# Substitutions in an antibody Fv designed against NapD

Target, the chaperone NapD from Halomonadaceae (residues unprefixed): MNDNNIHISSLLVQLQPERIETISERCLAFDQAEIHATDPCGKMILVLETPGQQEILEFIDWLQSEKGVLSVSLVYHHVESAQELEQEIDAGEPASDIPTVQIMEAT

Starting Fv (heavy chain H:, light chain L:, each numbered sequentially): VH: QVQLVQSGAEVKKPGSSVKVSCKASGYTFTIYAIHWVRQAPGQGLEWIGVIFPLEGDAAYNQKFKGRATITADKSTSTAYMELSSLRSEDTAVYYCARYYRDGGVRSLGLGVWGQGTLVTVSS VL: QIQLTQSPSSLSASVGDRVTITCSASSSYYWMYWYQQKPGKAPKAWIYKNSNLLSGVPSRFSGSGSGTDYTLTISSLQPEDFATYYCQQNYGGSATFGGGTKVEIK

Folding the sequences together gives this model.
Amino acid sequence: MNDNNIHISSLLVQLQPERIETISERCLAFDQAEIHATDPCGKMILVLETPGQQEILEFIDWLQSEKGVLSVSLVYHHVESAQELEQEIDAGEPASDIPTVQIMEAT
Amino acid sequence: QVQLVQSGAEVKKPGSSVKVSCKASGYTFTIYAIHWVRQAPGQGLEWIGVIFPLEGDAAYNQKFKGRATITADKSTSTAYMELSSLRSEDTAVYYCARYYRDGGVRSLGLGVWGQGTLVTVSS
Amino acid sequence: QIQLTQSPSSLSASVGDRVTITCSASSSYYWMYWYQQKPGKAPKAWIYKNSNLLSGVPSRFSGSGSGTDYTLTISSLQPEDFATYYCQQNYGGSATFGGGTKVEIK
Repeated sequence: MNDNNIHISSLLVQLQPERIETISERCLAFDQAEIHATDPCGKMILVLETPGQQEILEFIDWLQSEKGVLSVSLVYHHVESAQELEQEIDAGEPASDIPTVQIMEAT
Repeated sequence: QVQLVQSGAEVKKPGSSVKVSCKASGYTFTIYAIHWVRQAPGQGLEWIGVIFPLEGDAAYNQKFKGRATITADKSTSTAYMELSSLRSEDTAVYYCARYYRDGGVRSLGLGVWGQGTLVTVSS
Repeated sequence: QIQLTQSPSSLSASVGDRVTITCSASSSYYWMYWYQQKPGKAPKAWIYKNSNLLSGVPSRFSGSGSGTDYTLTISSLQPEDFATYYCQQNYGGSATFGGGTKVEIK
């Protein structure tokens, strides 16, 4: 049972560069979503904090349907209790796809 | 300081229209959606719809489709909600609201509200 | 579309009482938010993401729940706590509010 569990997931989004601002605005309409980085070449890193796994899947399905979104990859998924939320848990994959890259973007 | 300031109270006759304004300040207007919520006297909060100011897209509660029009003017950082074919049950305080994000990232809910605009529809 | 059912619609309690307000959601996918509203004022954000208190909210308030059933609890009611409380979820960019619970002091 995952009562009181918190799902923390990271998404790597590839999208048409001209859609970055619009997709950012739409993602920010979802209270579970945080934009951690964008890249002018069309990469975006999202972190989701959700009460369950189904919301992650529904968010991905929604985002994949948006015009100009080319792919959405779930690159980390971690479940923790609400009491452990104050500590970030390092997923420990320094050579994995782009979750550690900081992309500086003027807004 | 993020702020939403609404237009003043209105008295309207049934069958007419009202347009309420919501001027945003203290942040980049196109980053965040603006929500519209109303509250009839003695009643609960009712969501009307949302505007995404960057491209001007709006979405509506099904109850209000066909009567509500939500728009935004980027040059004045102002959102608008127009309600047509007014009836007495449209008498309410109309609010605009925006999500508040701690550090720009973590959502704390609808934390920024306008002061409200009373619209009275009387025959 | 999400439906949120709050109960009770109103209650009366004495200072010092424990008060519990419930909110049932038609769907279990989203975070629950709670708002306090006093007469003549806009709502104030009170609890975010099920259980987290906004800054300045007294520690006698708590939120709990998961799935479809959520509660707001006031452990020892104070005179300044009389207000109407609303639950709310965000769904695909739209907001849905519960019907509200008016808390009155006896």

All structures and binding effects below were computed rather than measured, and experiments might show something different.

## 1. H:D57W

H:D57W sharply decreased predicted affinity relative to the starting design, which remained the template (the best design so far). In CDR-H2, H:D57 had formed a salt bridge with target R26. The candidate could not be placed reliably, plausibly because a bulky, neutral indole cannot pair with arginine as a carboxylate does.

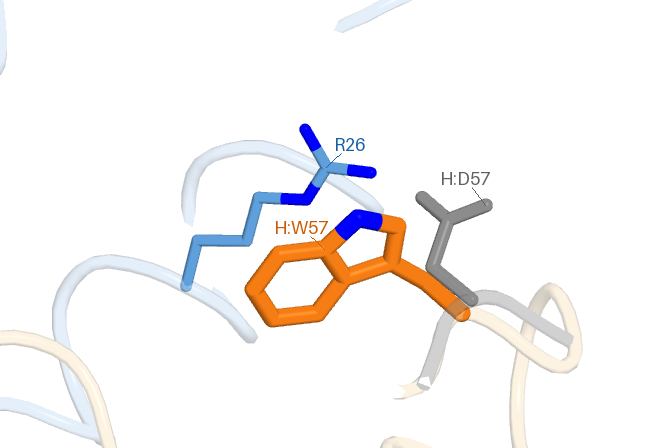
H:D57W beside target R26, with the old side chain in gray, the new one in orange and the target in blue. Only one of the repeated predictions is pictured each time, with dashes for its possible hydrogen bonds; some don't hold up in repeat predictions, and the text doesn't count them.

## 2. H:S107G

With H:S107G, the modelled interaction became much weaker. This CDR-H3 serine had rested against target D31, and no dependable binding mode emerged without it. Glycine may have both removed that contact and loosened the loop.

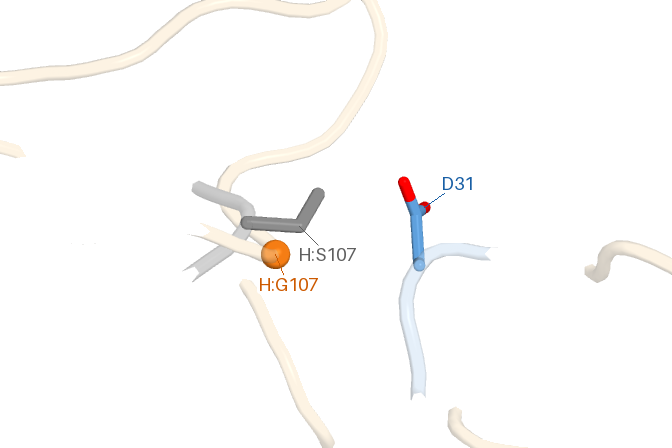
H:S107G beside target D31.

## 3. H:F52G

The H:F52G candidate was predicted to bind far worse. The CDR-H2 phenyl ring had lain across E25, R26 and A29 on a target helix. Deleting it presumably left that surface uncovered, although the new arrangement was uncertain.

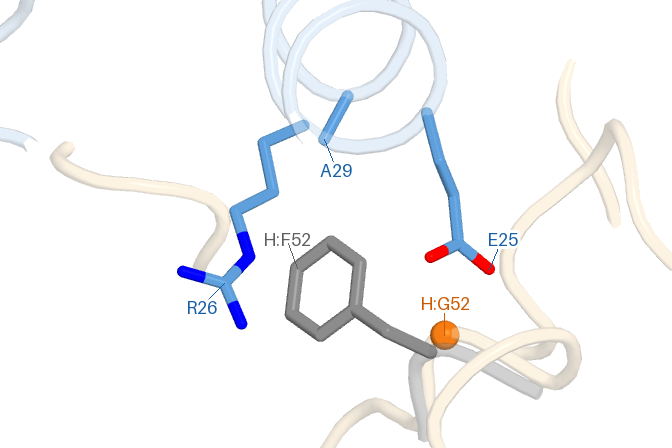
H:F52G overlaid on the template pose, with target E25, R26 and A29.

## 4. H:F52S

H:F52S also caused a large decrease in predicted affinity and left the pose unresolved. Like glycine, the small, polar serine probably could not replace the broad nonpolar face that phenylalanine presented to the helix.

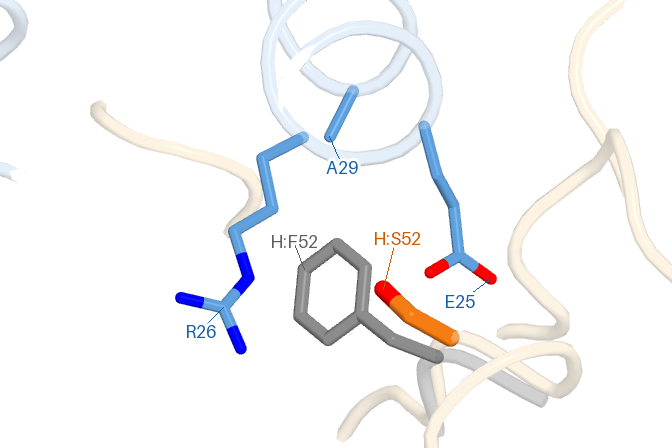
H:F52S overlaid on the template pose, with target E25, R26 and A29.

## 5. H:D57I

H:D57I greatly weakened the modelled interaction, and no reliable complex was obtained. Since neither an aromatic nor an aliphatic residue could replace this aspartate, its charge pairing with target R26 was the likely requirement.

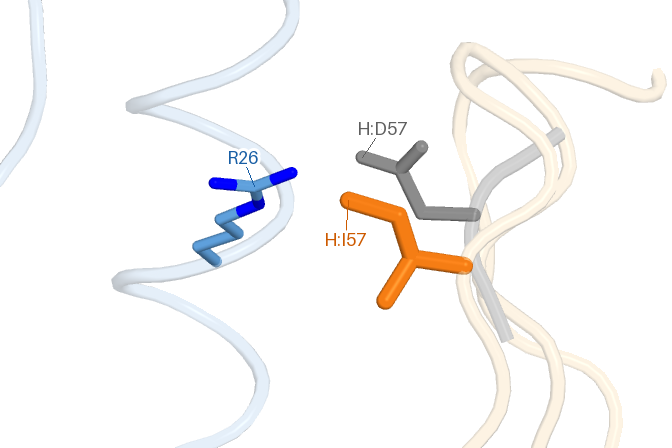
H:D57I beside target R26.

## 6. H:V105T and L:K49Y

Together, H:V105T and L:K49Y decreased predicted affinity steeply. In the template, H:V105 of CDR-H3 touched target E34 and L:K49 of CDR-L2 formed a salt bridge with target E49, both partners lying in strands. Threonine added polarity and tyrosine removed a positive charge. Either could have been responsible, and the candidate's contacts were too uncertain to interpret.

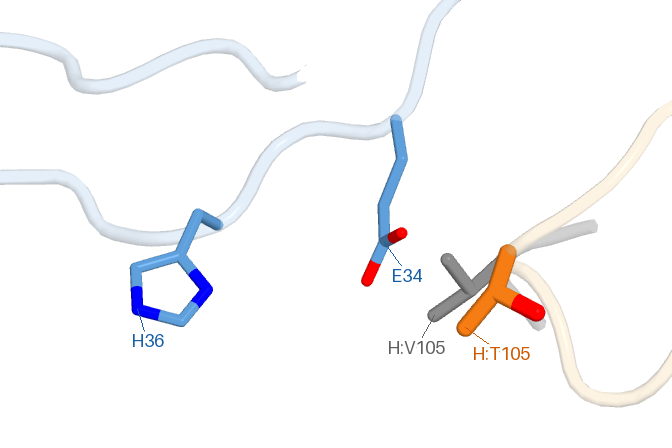
H:V105T beside target E34 and H36.

## 7. H:E55H

The candidate carrying H:E55H was predicted to bind much worse. From CDR-H2, H:E55 had formed salt bridges with target R19 and R26 while packing against and hydrogen bonding to T22. Histidine, being mostly neutral, probably could not hold the arginines, and the pose was poorly defined.

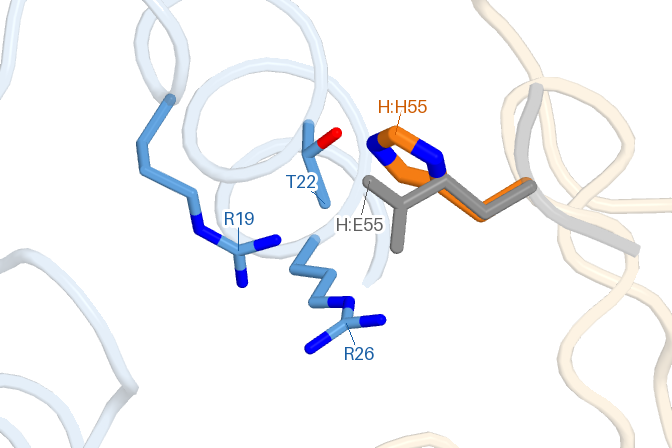
H:E55H overlaid on the template pose, with target R19, T22 and R26.

## 8. L:Y29S

L:Y29S increased predicted affinity, and this candidate became the template. The CDR-L1 tyrosine had contacted target Q54 and E58, whereas serine lay against target E55. Elsewhere, H:F52 lost its contact with target R26. A small polar residue may have suited this acidic patch, but the contacts did not clearly explain the gain.

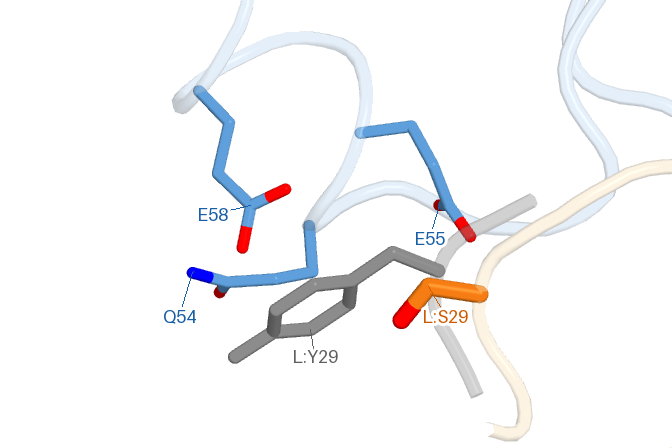
L:Y29S beside target Q54, E55 and E58.

## 9. H:E55W

Introducing H:E55W made the modelled interaction far weaker than that of the new template. No trustworthy pose was found. Tryptophan offered ample surface but no negative charge for target R19 and R26, suggesting that packing could not stand in for the salt bridges.

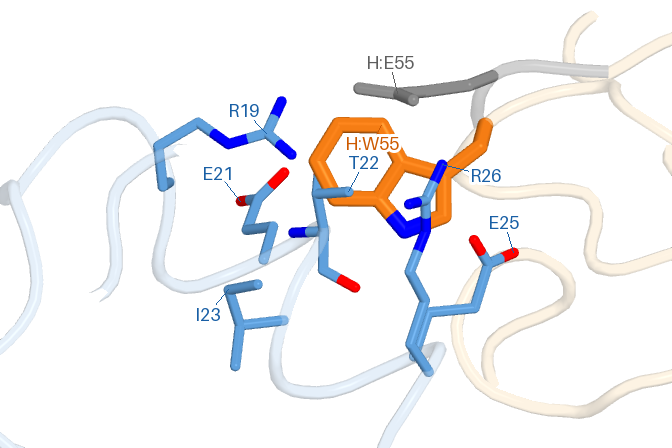
H:E55W overlaid on the template pose, with target R19, E21, T22, I23, E25 and R26.

## 10. H:L54I and H:E55R

Combining H:L54I with H:E55R produced a large drop in predicted affinity. H:L54 had packed against target E21 and T22, with a backbone hydrogen bond to E25. The candidate's placement was uncertain. Repulsion between H:R55 and the target arginines would fit the other H:E55 results, but the branching of isoleucine next to the backbone may also have contributed.

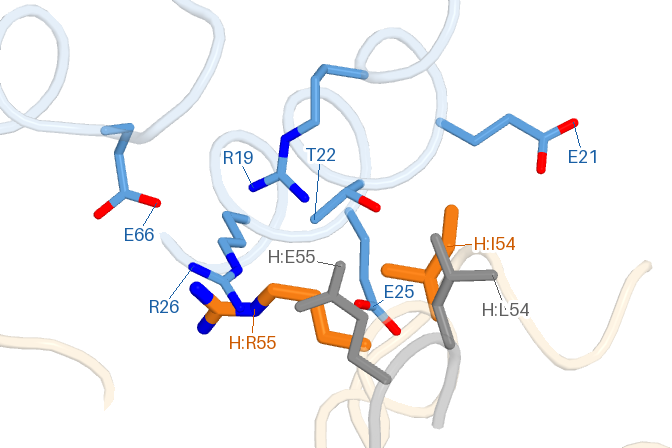
H:L54I and H:E55R overlaid on the template pose, with target R19, E21, T22, E25, R26 and E66.

## 11. H:R101Y

With H:R101Y, the Fv was predicted to bind far worse. The CDR-H3 arginine had hydrogen bonded to the backbone of target L28, F30 and A33. Of these bonds, tyrosine kept only that to L28, along with the packing there, and made a backbone hydrogen bond to target D97.

The pose shifted, bringing H:Y32 against target L28 and P99 and pairing H:R98 with D97, while the backbone bond between L:G93 and target A29 broke. The new contacts apparently did not make up for a guanidinium group able to reach several carbonyls at once.

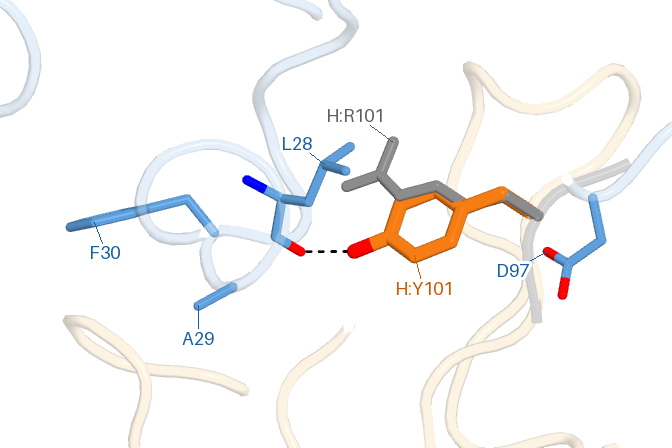
H:R101Y with target L28, A29, F30 and D97, the template overlaid on the candidate's pose.

## 12. H:I31E

H:I31E left the modelled interaction much weaker. The CDR-H1 isoleucine had only grazed target E25 and L28, and glutamate grazed E25 alone. In a shifted pose, L:Y30 gained a hydrogen bond to target E58, but those from H:R101 to target A33 and L:G93 to target A29 were lost. Repulsion from E25 may have displaced the binder.

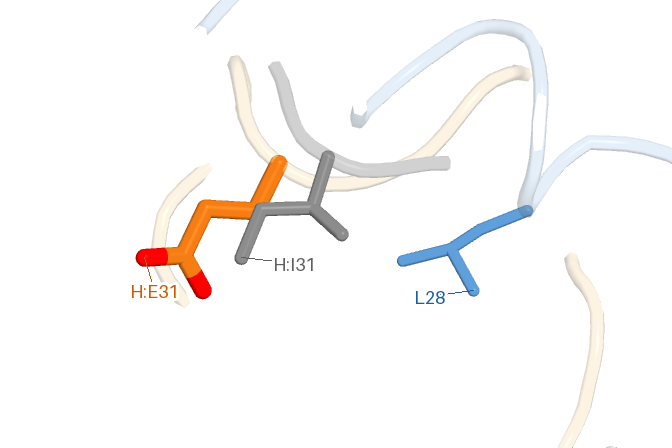
H:I31E beside target L28.

## 13. H:T30L

After H:T30L, predicted affinity decreased greatly. This CDR-H1 threonine had made only marginal contact with target E25, and the candidate had no well-defined pose. The contacts did not account for so large an effect.

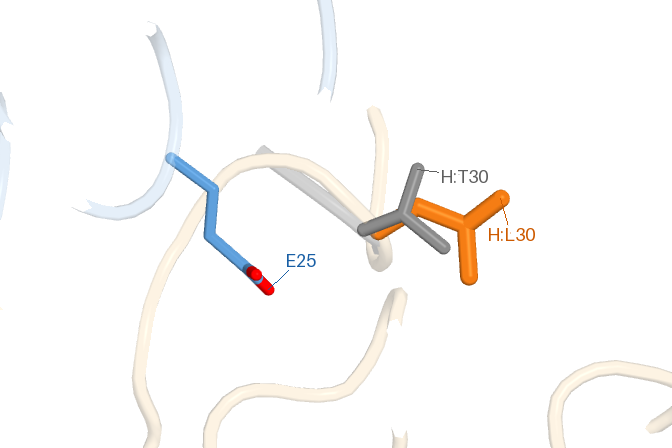
H:T30L overlaid on the template pose, with target E25.

## 14. H:Y99F

The H:Y99F candidate was predicted to bind better and became the template, retaining L:Y29S. In CDR-H3, tyrosine had scarcely reached target D31, whereas phenylalanine packed against both A29 and D31. As the pose shifted, H:Y100 met target D97 and L:G93 lost its backbone bond to A29. Removing the hydroxyl probably let the ring settle closer without burying a polar group.

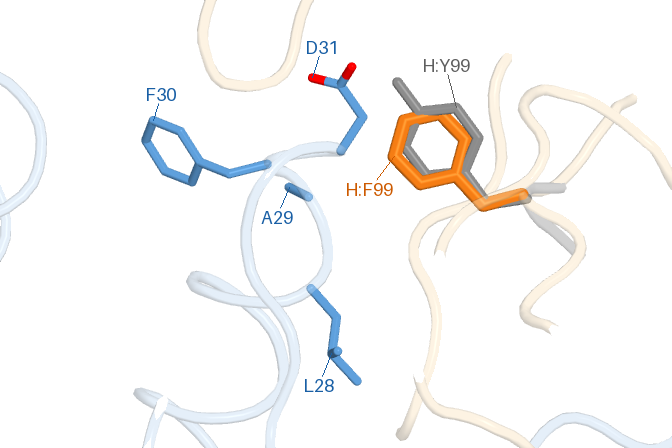
H:Y99F with target L28, A29, F30 and D31, the previous binder overlaid on the candidate's pose.

## 15. H:Y32L and L:Y33K

Pairing H:Y32L with L:Y33K weakened the modelled interaction severely. H:Y32 of CDR-H1 had contacted target L28 and P99 and hydrogen bonded to the T100 backbone, but leucine met E25 instead. In CDR-L1, lysine replaced the tyrosine's packing and hydrogen bond at target D31 with a salt bridge. The Fv adopted a different pose, suggesting that one or both tyrosines had helped to orient it.

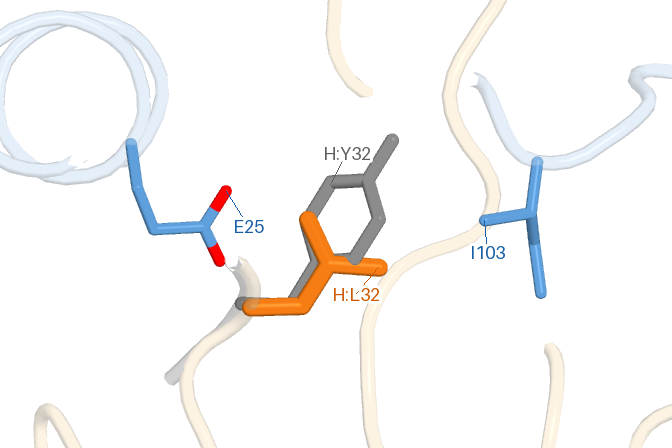
H:Y32L with target E25 and I103, the template overlaid on the candidate's pose.

## 16. L:Y30G and L:G93Y

L:Y30G and L:G93Y together strengthened the modelled interaction, and both entered the template. L:G93 in CDR-L3 had only brushed target A29, whereas tyrosine packed against R26, A29, F30 and W62. Position L:30 stayed peripheral, near target P51 and E55, and L:W31 lost contact with target Q32. Covering a partly aromatic patch with a ring was a plausible source of the gain, although neither substitution was tested alone.

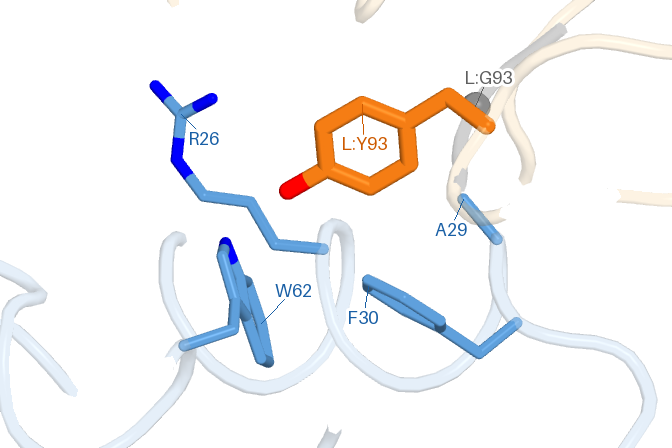
L:G93Y beside target R26, A29, F30 and W62.

## 17. L:W31M

L:W31M decreased predicted affinity and was not retained. The CDR-L1 tryptophan had covered target I6, E49, T50 and P51 and hydrogen bonded to the E49 backbone. Methionine touched target D31 and E49, with a backbone hydrogen bond to D31.

The pose shifted so that H:I31 and H:A33 reached target E21 and E25, respectively, while H:F52 lost A29 and H:L54 lost its E21 packing and E25 bond. The flexible thioether was probably a poorer anchor than the flat indole.

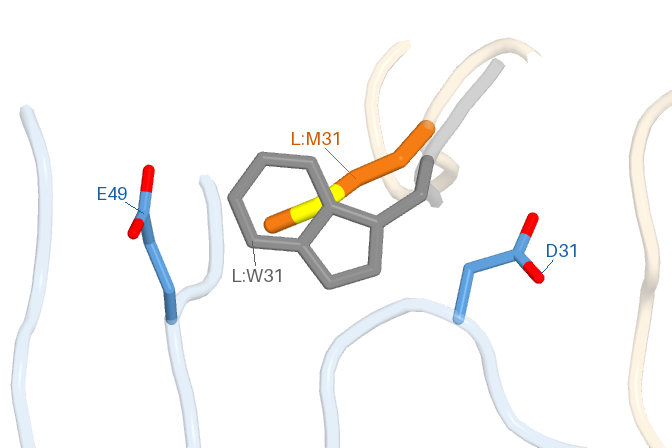
L:W31M with target D31 and E49, the template overlaid on the candidate's pose.

## Final design and target preferences

Candidate 16 was the best overall. It carried H:Y99F, L:Y29S, L:Y30G and L:G93Y, had a confidently modelled interface, and was predicted to bind far better than the starting Fv.

Final sequence: VH: QVQLVQSGAEVKKPGSSVKVSCKASGYTFTIYAIHWVRQAPGQGLEWIGVIFPLEGDAAYNQKFKGRATITADKSTSTAYMELSSLRSEDTAVYYCARFYRDGGVRSLGLGVWGQGTLVTVSS VL: QIQLTQSPSSLSASVGDRVTITCSASSSSGWMYWYQQKPGKAPKAWIYKNSNLLSGVPSRFSGSGSGTDYTLTISSLQPEDFATYYCQQNYGYSATFGGGTKVEIK

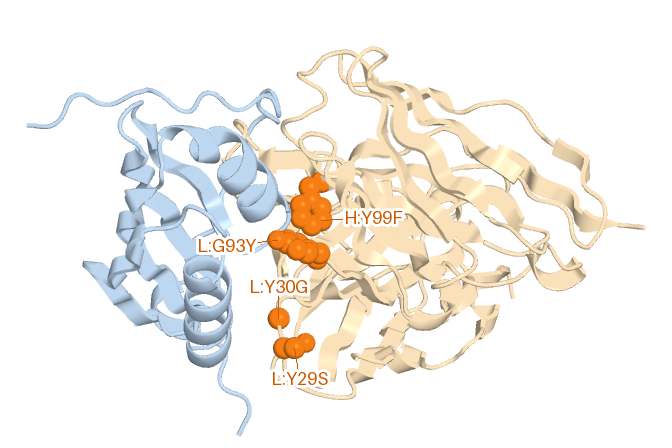
The final complex, with the target in pale blue, the binder in pale orange and side chains that differ from the start as orange spheres.

Along the target helix bearing R19 and R26, the predictions favored carboxylates at H:55 and H:57 beside an aromatic ring at H:52. Around target L28 to A33, they favored arginine at H:101 for backbone hydrogen bonds, phenylalanine at H:99 and serine at H:107. Tryptophan was preferred at L:31, against target E49 to P51, and a small polar residue at L:29. Evidence from paired substitutions only supported tyrosines at L:93, L:33 and H:32, valine at H:105 and lysine at L:49.

The predictions disfavored neutralizing or reversing the CDR-H2 charges, shrinking H:F52 or L:W31, and replacing H:S107 with glycine. Even lightly contacting positions were sensitive, since both glutamate at H:31 and leucine at H:30, near target E25, greatly decreased predicted affinity.